Nanobody mutations against a DUF1801 protein

The target was a DUF1801 domain-containing protein from Alphaproteobacteria: MEARELIFATAAVTPGVGPLAETLKWGEPAYLTMASRSGSTVRLGRVGDDPRGAVLFNCRTTLVGSFRAHFADALAFAGNRAILLDGSAPLPTSALSLCLRMALTYHRRDGRAGRARPGADAPGS

The starting nanobody, numbered sequentially along its chain, was: ELQLVESGGGLVQAGGSLTVSCAASGFTIGDYFMGWSRQAPGKERELVAYILRRGTTVYEDTVKGRFTISRDNAKNTLYLQMNSLKPEDTAMYYCARASIERVKIDYWGQGTQVTVSG

Computed backbone of the complex, before any changes:
Amino acid sequence: MEARELIFATAAVTPGVGPLAETLKWGEPAYLTMASRSGSTVRLGRVGDDPRGAVLFNCRTTLVGSFRAHFADALAFAGNRAILLDGSAPLPTSALSLCLRMALTYHRRDGRAGRARPGADAPGS
Amino acid sequence: ELQLVESGGGLVQAGGSLTVSCAASGFTIGDYFMGWSRQAPGKERELVAYILRRGTTVYEDTVKGRFTISRDNAKNTLYLQMNSLKPEDTAMYYCARASIERVKIDYWGQGTQVTVSG
């Protein structure tokens, strides 16, 4: 619930992201920048049998590697694809919001990974 | 008519504190993501803090630990308490409402000036 709201809030306050499409992938909600194509898909779910919820990212991106390098003391991770959430603790909202902003702008043409694409095709959407 | 009216800005010494307020009318602030942005002279407007509908707060790193966003749903008013103010906090401070459906900030107030001398 709270993580879903943070995803939408982060998208709303980050220029260039625009509307998110919310859909199911493998029975779990997924959030896509279908209109802008600015970012990589974000999902909410679980990792294996871990009782904690998770924010899940495309494992073919550099996102979780970058998050771990910068936020090891603030966030818990699983593998190359997940930030783990303790549902009983306050969300680490500033760190998580920054991670979400990076994911939602992963393909932005203004100099992020997936940089400017004069060909105008949708990279990896 | 939707309105966001900021107040409480002014001149304050470095290291001091100030609270700015945003009175909202025409909608219920508890139903929206609400936030504060600022624009310093010669710079682009930047987000400072926002508060989710259920009360979760998010801060930019430059103000985290010094600023506190809050709201009073009964008074339909958003607040920003600013402590340990620095000259670089000098800016016009704007109240903002974010729309989930449009996924953007869809209303801004007129702003209130905060000037930190030091």
């Amino acid at each position: 619930m709270e993580a879903r709201e943070l995803i939408f809030a982060t998208a709303a306050v980050t220029p260039g992201v625009g509307p998110l499409a919310e859909t199911l992938k493998w029975g779990e909600p997924a959030y896509l920048t279908m209109a802008s194509r600015s970012g990589s898909t974000v999902r909410l779910g679980r990792v294996g049998d871990d009782p904690r919820g998770a924010v899940l990212f495309n494992c073919r991106t550099t996102l979780v590697g970058s998050f771990r390098a910068h936020f090891a003391d603030a966030l818990a991770f699983a593998g190359n694809r997940a930030i783990l959430l303790d549902g009983s603790a306050p969300l680490p909202t500033s760190a998580l919001s920054l991670c979400l902003r990076m994911a939602l702008t992963y393909h932005r043409r203004d100099g992020r990974a997936g940089r400017a694409r004069p060909g105008a095709d949708a990279p990896g959407s | 008519e939707l309105q966001l009216v900021e107040s409480g800005g002014g001149l304050v010494q470095a290291g001091g504190s100030l609270t700015v307020s945003c009175a909202a009318s025409g909608f219920t602030i508890g139903d929206y993501f609400m936030g504060w942005s600022r624009q310093a002279p010669g710079k682009e407007r930047e987000l400072v803090a926002y508060i989710l509908r259920r009360g979760t707060t998010v801060y930019e790193d430059t103000v985290k630990g010094r600023f506190t966003i809050s709201r009073d749903n009964a008074k339909n008013t958003l607040y920003l308490q600013m402590n340990s103010l620095k000259p670089e906090d000098t800016a016009m401070y704007y109240c903002a409402r974010a729309s989930i459906e449009r996924v953007k900030i869809d209303y801004w107030g007129q702003g209130t000036q905060v000037t930190v001398s030091g």

All structures and outcomes here were computed by a model, and none was measured in the lab.

The first candidate had serine in place of Thr56, in the binder's CDR2 loop, and was predicted to improve binding. Threonine had hydrogen-bonded to the target's Glu2 and rested against both Glu2 and Thr93. Serine, a methyl group smaller, kept only the hydrogen bond, so the contacts did not explain the gain. This became the incumbent, the design on which further mutations were made.

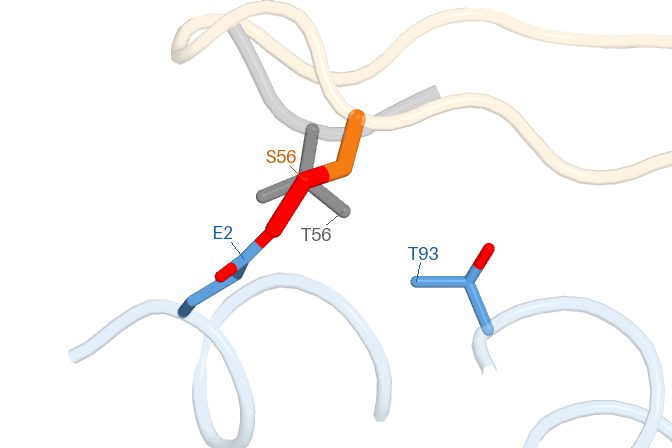
Serine in place of Thr56 near target Glu2 and Thr93, with the old side chain gray, the new one orange and target residues blue. In every panel, a dashed line is a polar contact in that particular model; the text counts only contacts that most of the models share.

Aspartate in place of Ser99 and threonine in place of Val103, both in CDR3, were together expected to reduce affinity. Position 99 lost its faint contact with target Ala12. Thr103 stayed against the target's Ala11, Ala12 and Pro19, and traded valine's packing on Gly18 for a hydrogen bond to that residue's backbone. Neither mutation was kept.

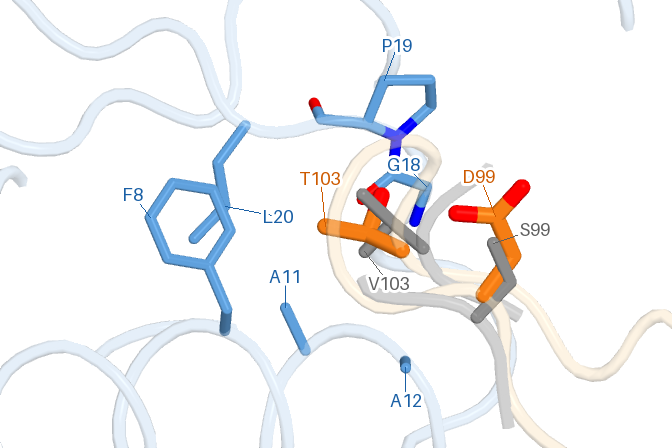
Aspartate in place of Ser99 and threonine in place of Val103, with target Ala11, Ala12, Gly18 and Pro19.

On its own, threonine in place of Val103 left predicted binding about the same. Threonine has nearly the shape of valine, and it met the same target residues: Ala11, Ala12, Gly18 and Pro19. This suggested that Asp99 had been the liability in the previous pair. The incumbent stayed.

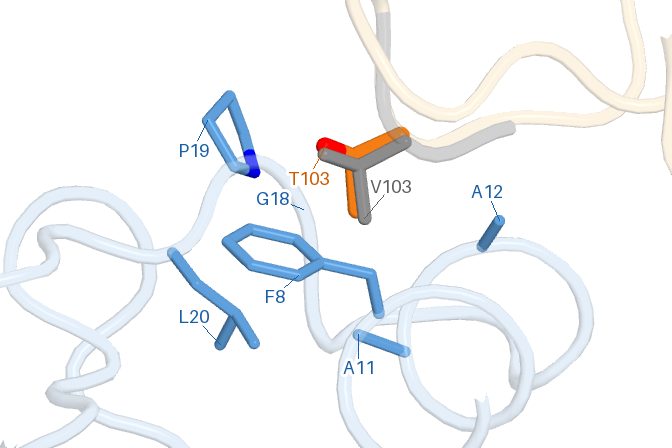
Threonine in place of Val103, beside target Ala11, Ala12, Gly18 and Pro19.

With phenylalanine in place of Ile29 and serine in place of Gly30, the nanobody was more likely to bind, by the model. Neither CDR1 position made lasting contact with the target before or after, although the binder's Val58 now settled against target Ser97. The effect may have been indirect, perhaps through loop shape, and could not be assigned to either mutation. Both were carried forward.

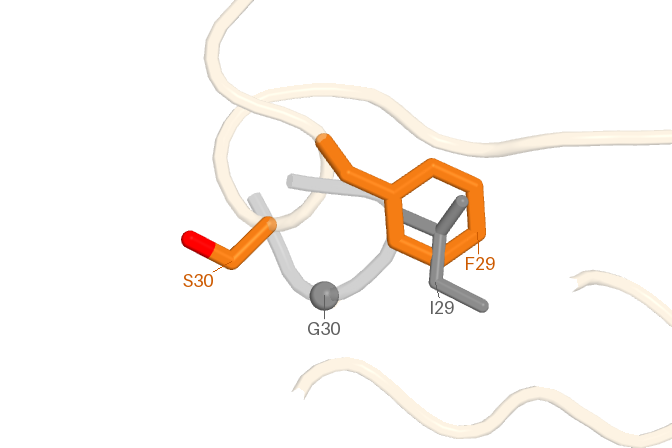
Phenylalanine in place of Ile29 and serine in place of Gly30, with no target residue close enough to draw.

Serine in place of Val103 was expected to enhance affinity. It gave up valine's packing on the target's helical Ala11 and Ala12, stayed against Gly18 and Pro19 in the neighboring loop, and hydrogen-bonded to the Gly18 backbone. Loops often leave backbone groups free for a small hydroxyl to reach. That bond may have outweighed the packing lost here and elsewhere, between binder Tyr50 and target Ala9 and between binder Ile105 and target Val13. Ser103 joined the incumbent.

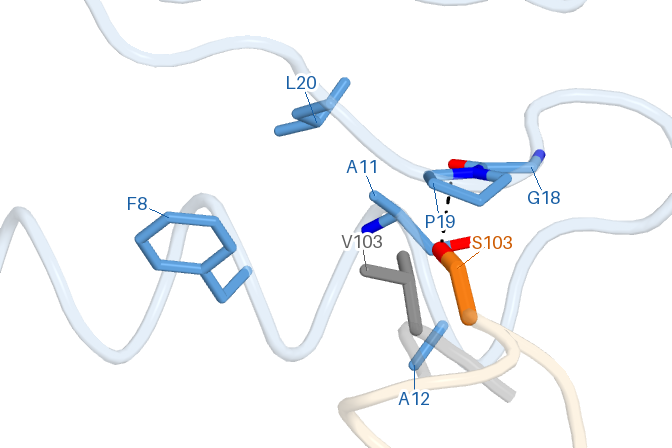
Serine in place of Val103, with target Ala11, Ala12, Gly18 and Pro19.

A candidate with valine in place of Ser99 and threonine in place of Lys104 was far inferior by the score. Lys104 had shared a backbone-to-backbone hydrogen bond with target Ala12, which Thr104 only grazed, and Val99 had no stable contact. Despite some new contacts, the binder also lost the hydrogen bonds from its Tyr50, Tyr59 and Ser103 to the target's Ser97, Ser94 and Gly18, respectively. The pair was dropped.

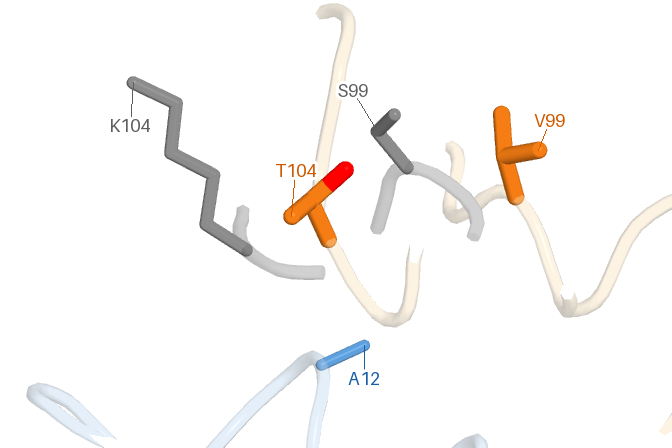
Valine in place of Ser99 and threonine in place of Lys104, near target Ala12.

Valine in place of Lys104, as a single mutation, was predicted to impair binding severely. The backbone bond to target Ala12 disappeared again, as did the same bonds to Ser97, Ser94 and Gly18. Valine and threonine both branch right next to the main chain, which may have kept this stretch of CDR3 from lying properly against the target. Lys104 was retained.

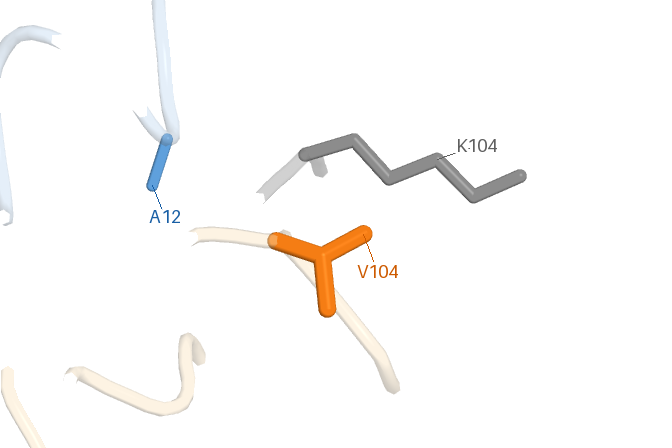
Valine in place of Lys104, near target Ala12.

Lysine in place of Phe33 made the nanobody much less likely to bind, by the model. The CDR1 ring had lain against Glu5 and Ala9 on a target helix, and with lysine the binder could not be placed reliably. A flexible, charged chain was probably a poor substitute for a flat nonpolar face, even with a glutamate nearby. The incumbent held.

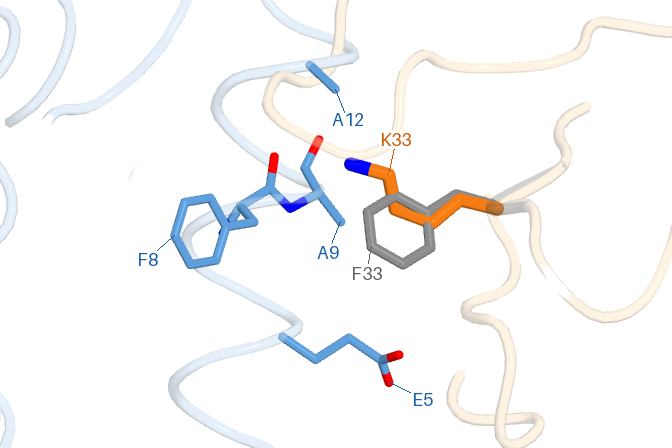
Lysine in place of Phe33, laid onto the earlier design's pose, with target Glu5, Phe8, Ala9 and Ala12.

Tyrosine in place of Phe33, along with tyrosine in place of Arg102, made little difference to expected affinity. Tyr33 preserved the ring's contacts with target Glu5 and Ala9 and added a hydrogen bond to the Glu5 backbone. Position 102 only brushed target Pro19 with either side chain. Another aromatic ring thus seemed acceptable at 33, but neither mutation was adopted.

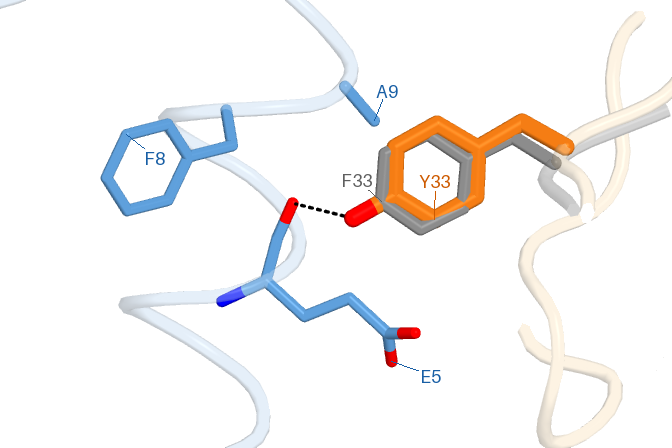
Tyrosine in place of Phe33, with target Glu5, Phe8 and Ala9.

The candidate with proline in place of Ser56 and serine in place of Val58 was expected to be a much weaker binder. Ser56 had hydrogen-bonded to target Glu2, and Val58 had leaned on target Thr93 and Ser97. Proline has no hydroxyl and restricts the backbone, while serine offers less nonpolar surface than valine, so either could have been responsible. The model found no convincing bound arrangement, and both were discarded.

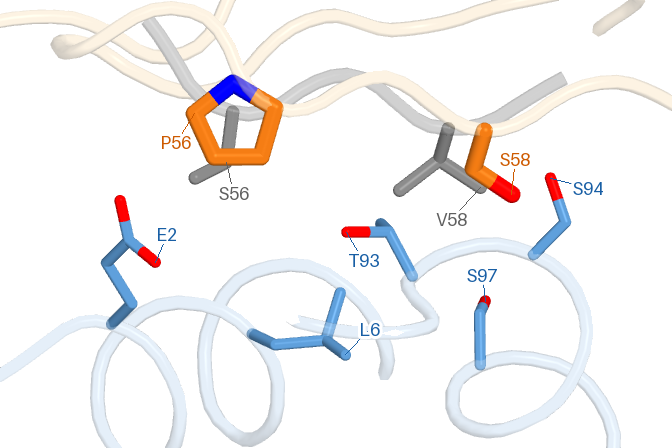
Proline in place of Ser56 and serine in place of Val58, with target Glu2, Leu6, Thr93, Ser94 and Ser97.

Glycine in place of Ser30 and threonine in place of Ser56, both returns to starting residues, were predicted to improve binding. Position 30 still had no lasting target contact. Thr56 kept the hydrogen bond to target Glu2 and regained packing against Glu2 and Thr93, while some other contacts lapsed, including the bond from binder Tyr50 to target Ser97. Since serine had earlier been favored at 56, either the preference depended on the surrounding sequence or Gly30 supplied the gain. This candidate became the incumbent.

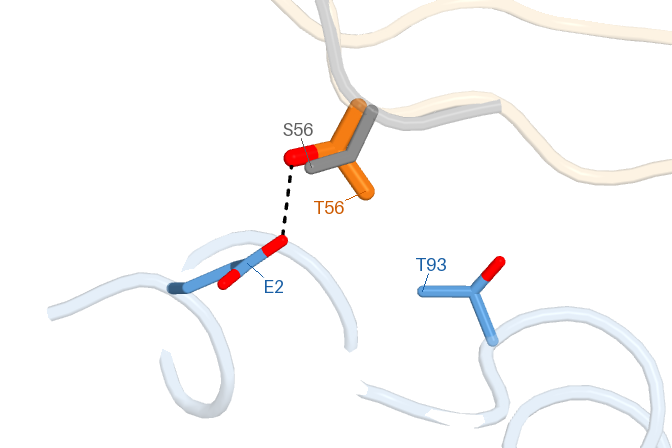
Threonine in place of Ser56, near target Glu2 and Thr93.

Serine in place of Thr56, combined with glycine in place of Ser103, was about level with the incumbent by the score. Ser56 held on to target Glu2 but no longer pressed against Thr93. Gly103 lost the hydrogen bond to target Gly18 and merely skimmed that patch. New packing of binder Val58 against target Thr93 and Ser97 may have compensated. The incumbent was unchanged.

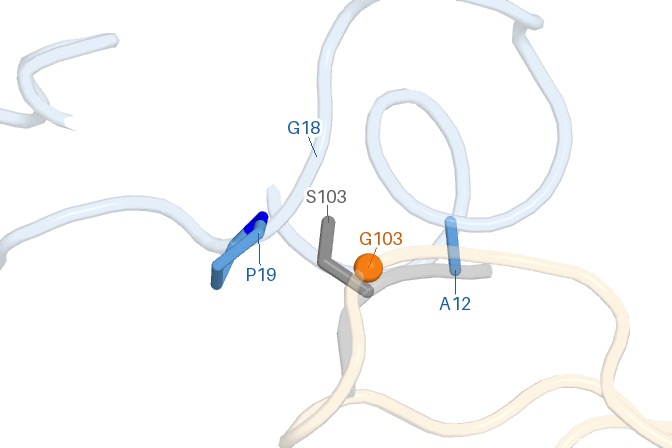
Glycine in place of Ser103, with the old binder laid onto the new pose, near target Ala12, Gly18 and Pro19.

Lysine in place of Arg53 and phenylalanine in place of Arg102 were expected to reduce affinity sharply. Arg53 had formed a salt bridge with target Glu5, whereas lysine, though also positive, made only a backbone hydrogen bond to it. Position 102 remained at the fringe of target Pro19, and binder Ile105 lost its backbone bond with target Ala12. The missing salt bridge was a plausible cause, but Phe102 could have contributed. Neither mutation went forward.

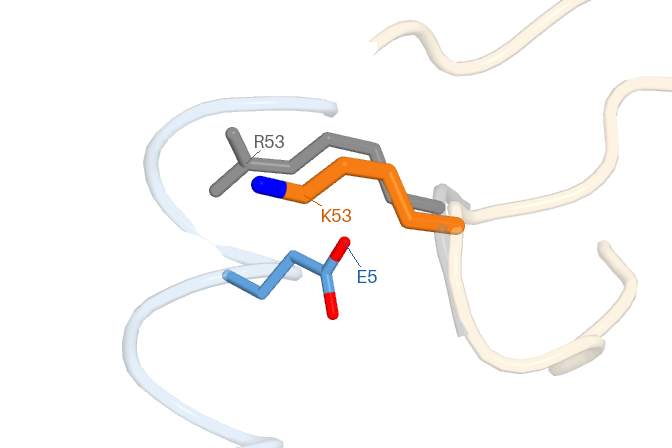
Lysine in place of Arg53, beside target Glu5.

With only serine in place of Val58, the nanobody was far less likely to bind, by the model. In the incumbent, valine made just glancing contact with target Leu6, Thr93, Ser94 and Ser97, yet no dependable complex emerged without it. Such light contacts did not explain so large an effect; perhaps valine supported CDR2 or kept water out of the interface. This mutation may also have been enough to sink the earlier pairing with Pro56. Val58 stayed.

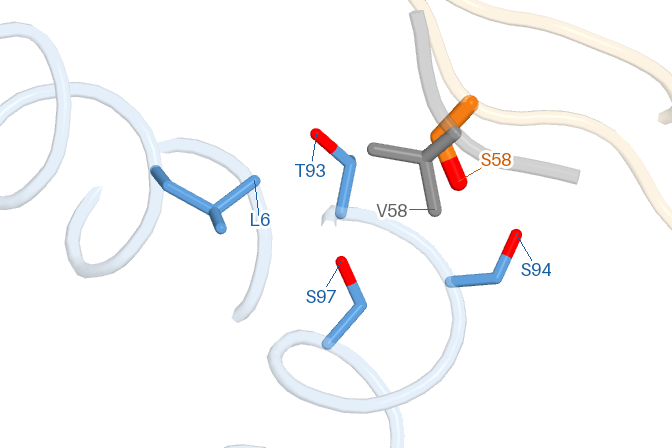
Serine in place of Val58, with target Leu6, Thr93, Ser94 and Ser97.

Phenylalanine in place of Ser103 gave what was expected to be a far weaker binder. The ring spread across target Phe8, Gly18, Pro19 and Leu20 but could not hydrogen-bond to Gly18. Elsewhere some contacts formed, while binder Thr56 stopped packing against target Glu2. Valine and glycine had also lacked the Gly18 bond without so steep a penalty, so the ring's bulk was probably part of the trouble. The mutation was rejected.

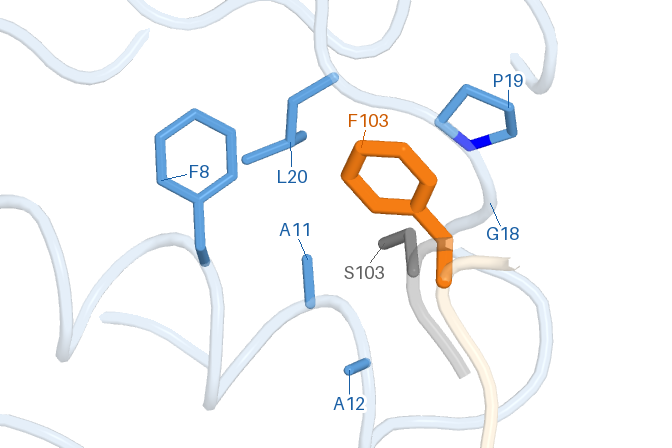
Phenylalanine in place of Ser103, with target Phe8, Gly18, Pro19 and Leu20.

Isoleucine in place of Arg53 was predicted to impair binding greatly. The salt bridge with target Glu5 gave way to a backbone hydrogen bond, and new contacts with that glutamate from the binder's Phe33 and Arg54 did not make up for it. Taken with the lysine candidate, this suggested that arginine's reach and broad charged tip mattered, beyond positive charge alone. The incumbent kept Arg53.

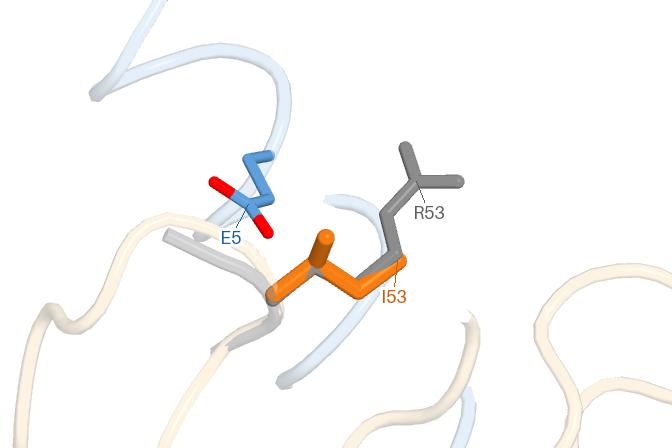
Isoleucine in place of Arg53, beside target Glu5.

Proline in place of Ser99 was markedly inferior by the score. Serine had only brushed target Ala12, and proline made no consistent contact, but the binder shifted on the target. Its Glu101 gained a salt bridge with target Arg4, while its Ser103 lost the bond to target Gly18 and its Leu52 and Thr56 lost packing on target Ala9 and Glu2. Proline's rigid ring may have reshaped CDR3. The candidate was set aside.

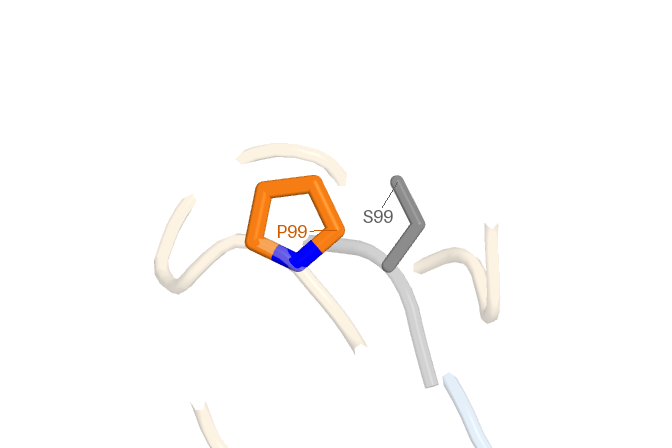
Proline in place of Ser99, with no target residue close enough to draw.

Tryptophan in place of Tyr50 and methionine in place of Ser103 were expected to reduce affinity by a wide margin. Tyr50 had covered target Ala9 and Val13, and Ser103 had bonded to the target loop at Gly18. Both replacements were larger and may have crowded the interface, but the model gave no trustworthy placement from which to judge either. Neither was kept.

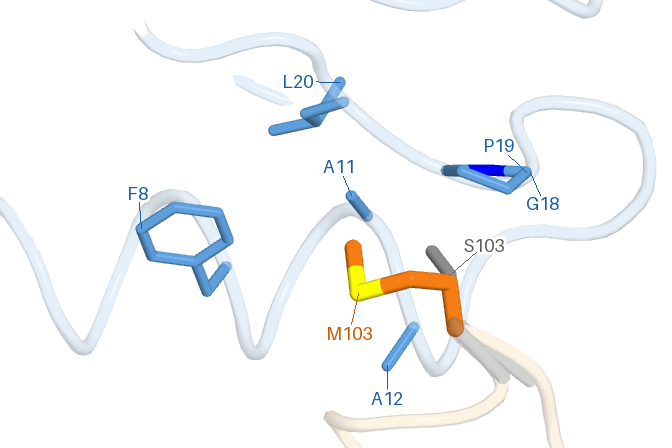
Methionine in place of Ser103, with target Phe8, Ala11, Ala12, Gly18, Pro19 and Leu20.

The best design overall was the incumbent that restored Gly30 and Thr56. It differed from the start only by phenylalanine in place of Ile29 and serine in place of Val103, yet was expected to be a much stronger binder, with moderate confidence in its modelled interface. Its sequence was: ELQLVESGGGLVQAGGSLTVSCAASGFTFGDYFMGWSRQAPGKERELVAYILRRGTTVYEDTVKGRFTISRDNAKNTLYLQMNSLKPEDTAMYYCARASIERSKIDYWGQGTQVTVSG

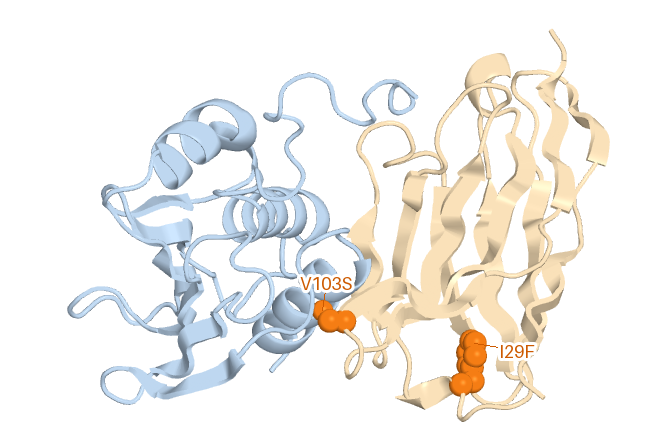
The whole final complex, with the target pale blue, the binder pale orange and the side chains that differ from the start as orange spheres.

Against this target, the predictions favored a nonpolar face over the helix bearing Leu6, Phe8, Ala9 and Val13, supplied by the binder's Phe33, Leu47, Tyr50, Leu52, Ile100 and Ile105. Around it, binder Arg53 and Glu60 formed salt bridges with target Glu5 and Arg101. Backbone hydrogen bonds tied binder Thr57, Tyr59 and Ile105 to target Thr93, Ser94 and Ala12. Several of these positions were never varied, so their roles rested on the modelled structure alone.

Where binder positions were varied, the model preferred an aromatic ring at 33, arginine at 53, a small hydroxyl side chain at 56 for target Glu2, and valine over serine at 58. Position 103 did best with a small residue, notably serine bonded to the backbone of target Gly18. Phe29 was part of the best design but was never tested alone.

The predictions argued against lysine at 33, bulk at 103, giving up the salt bridge to target Glu5, and replacing Ser99 or Lys104 with residues likely to alter the CDR3 backbone, such as proline at 99 or valine at 104. Light contact did not mark a position as free to change, and added contacts did not guarantee better predicted binding.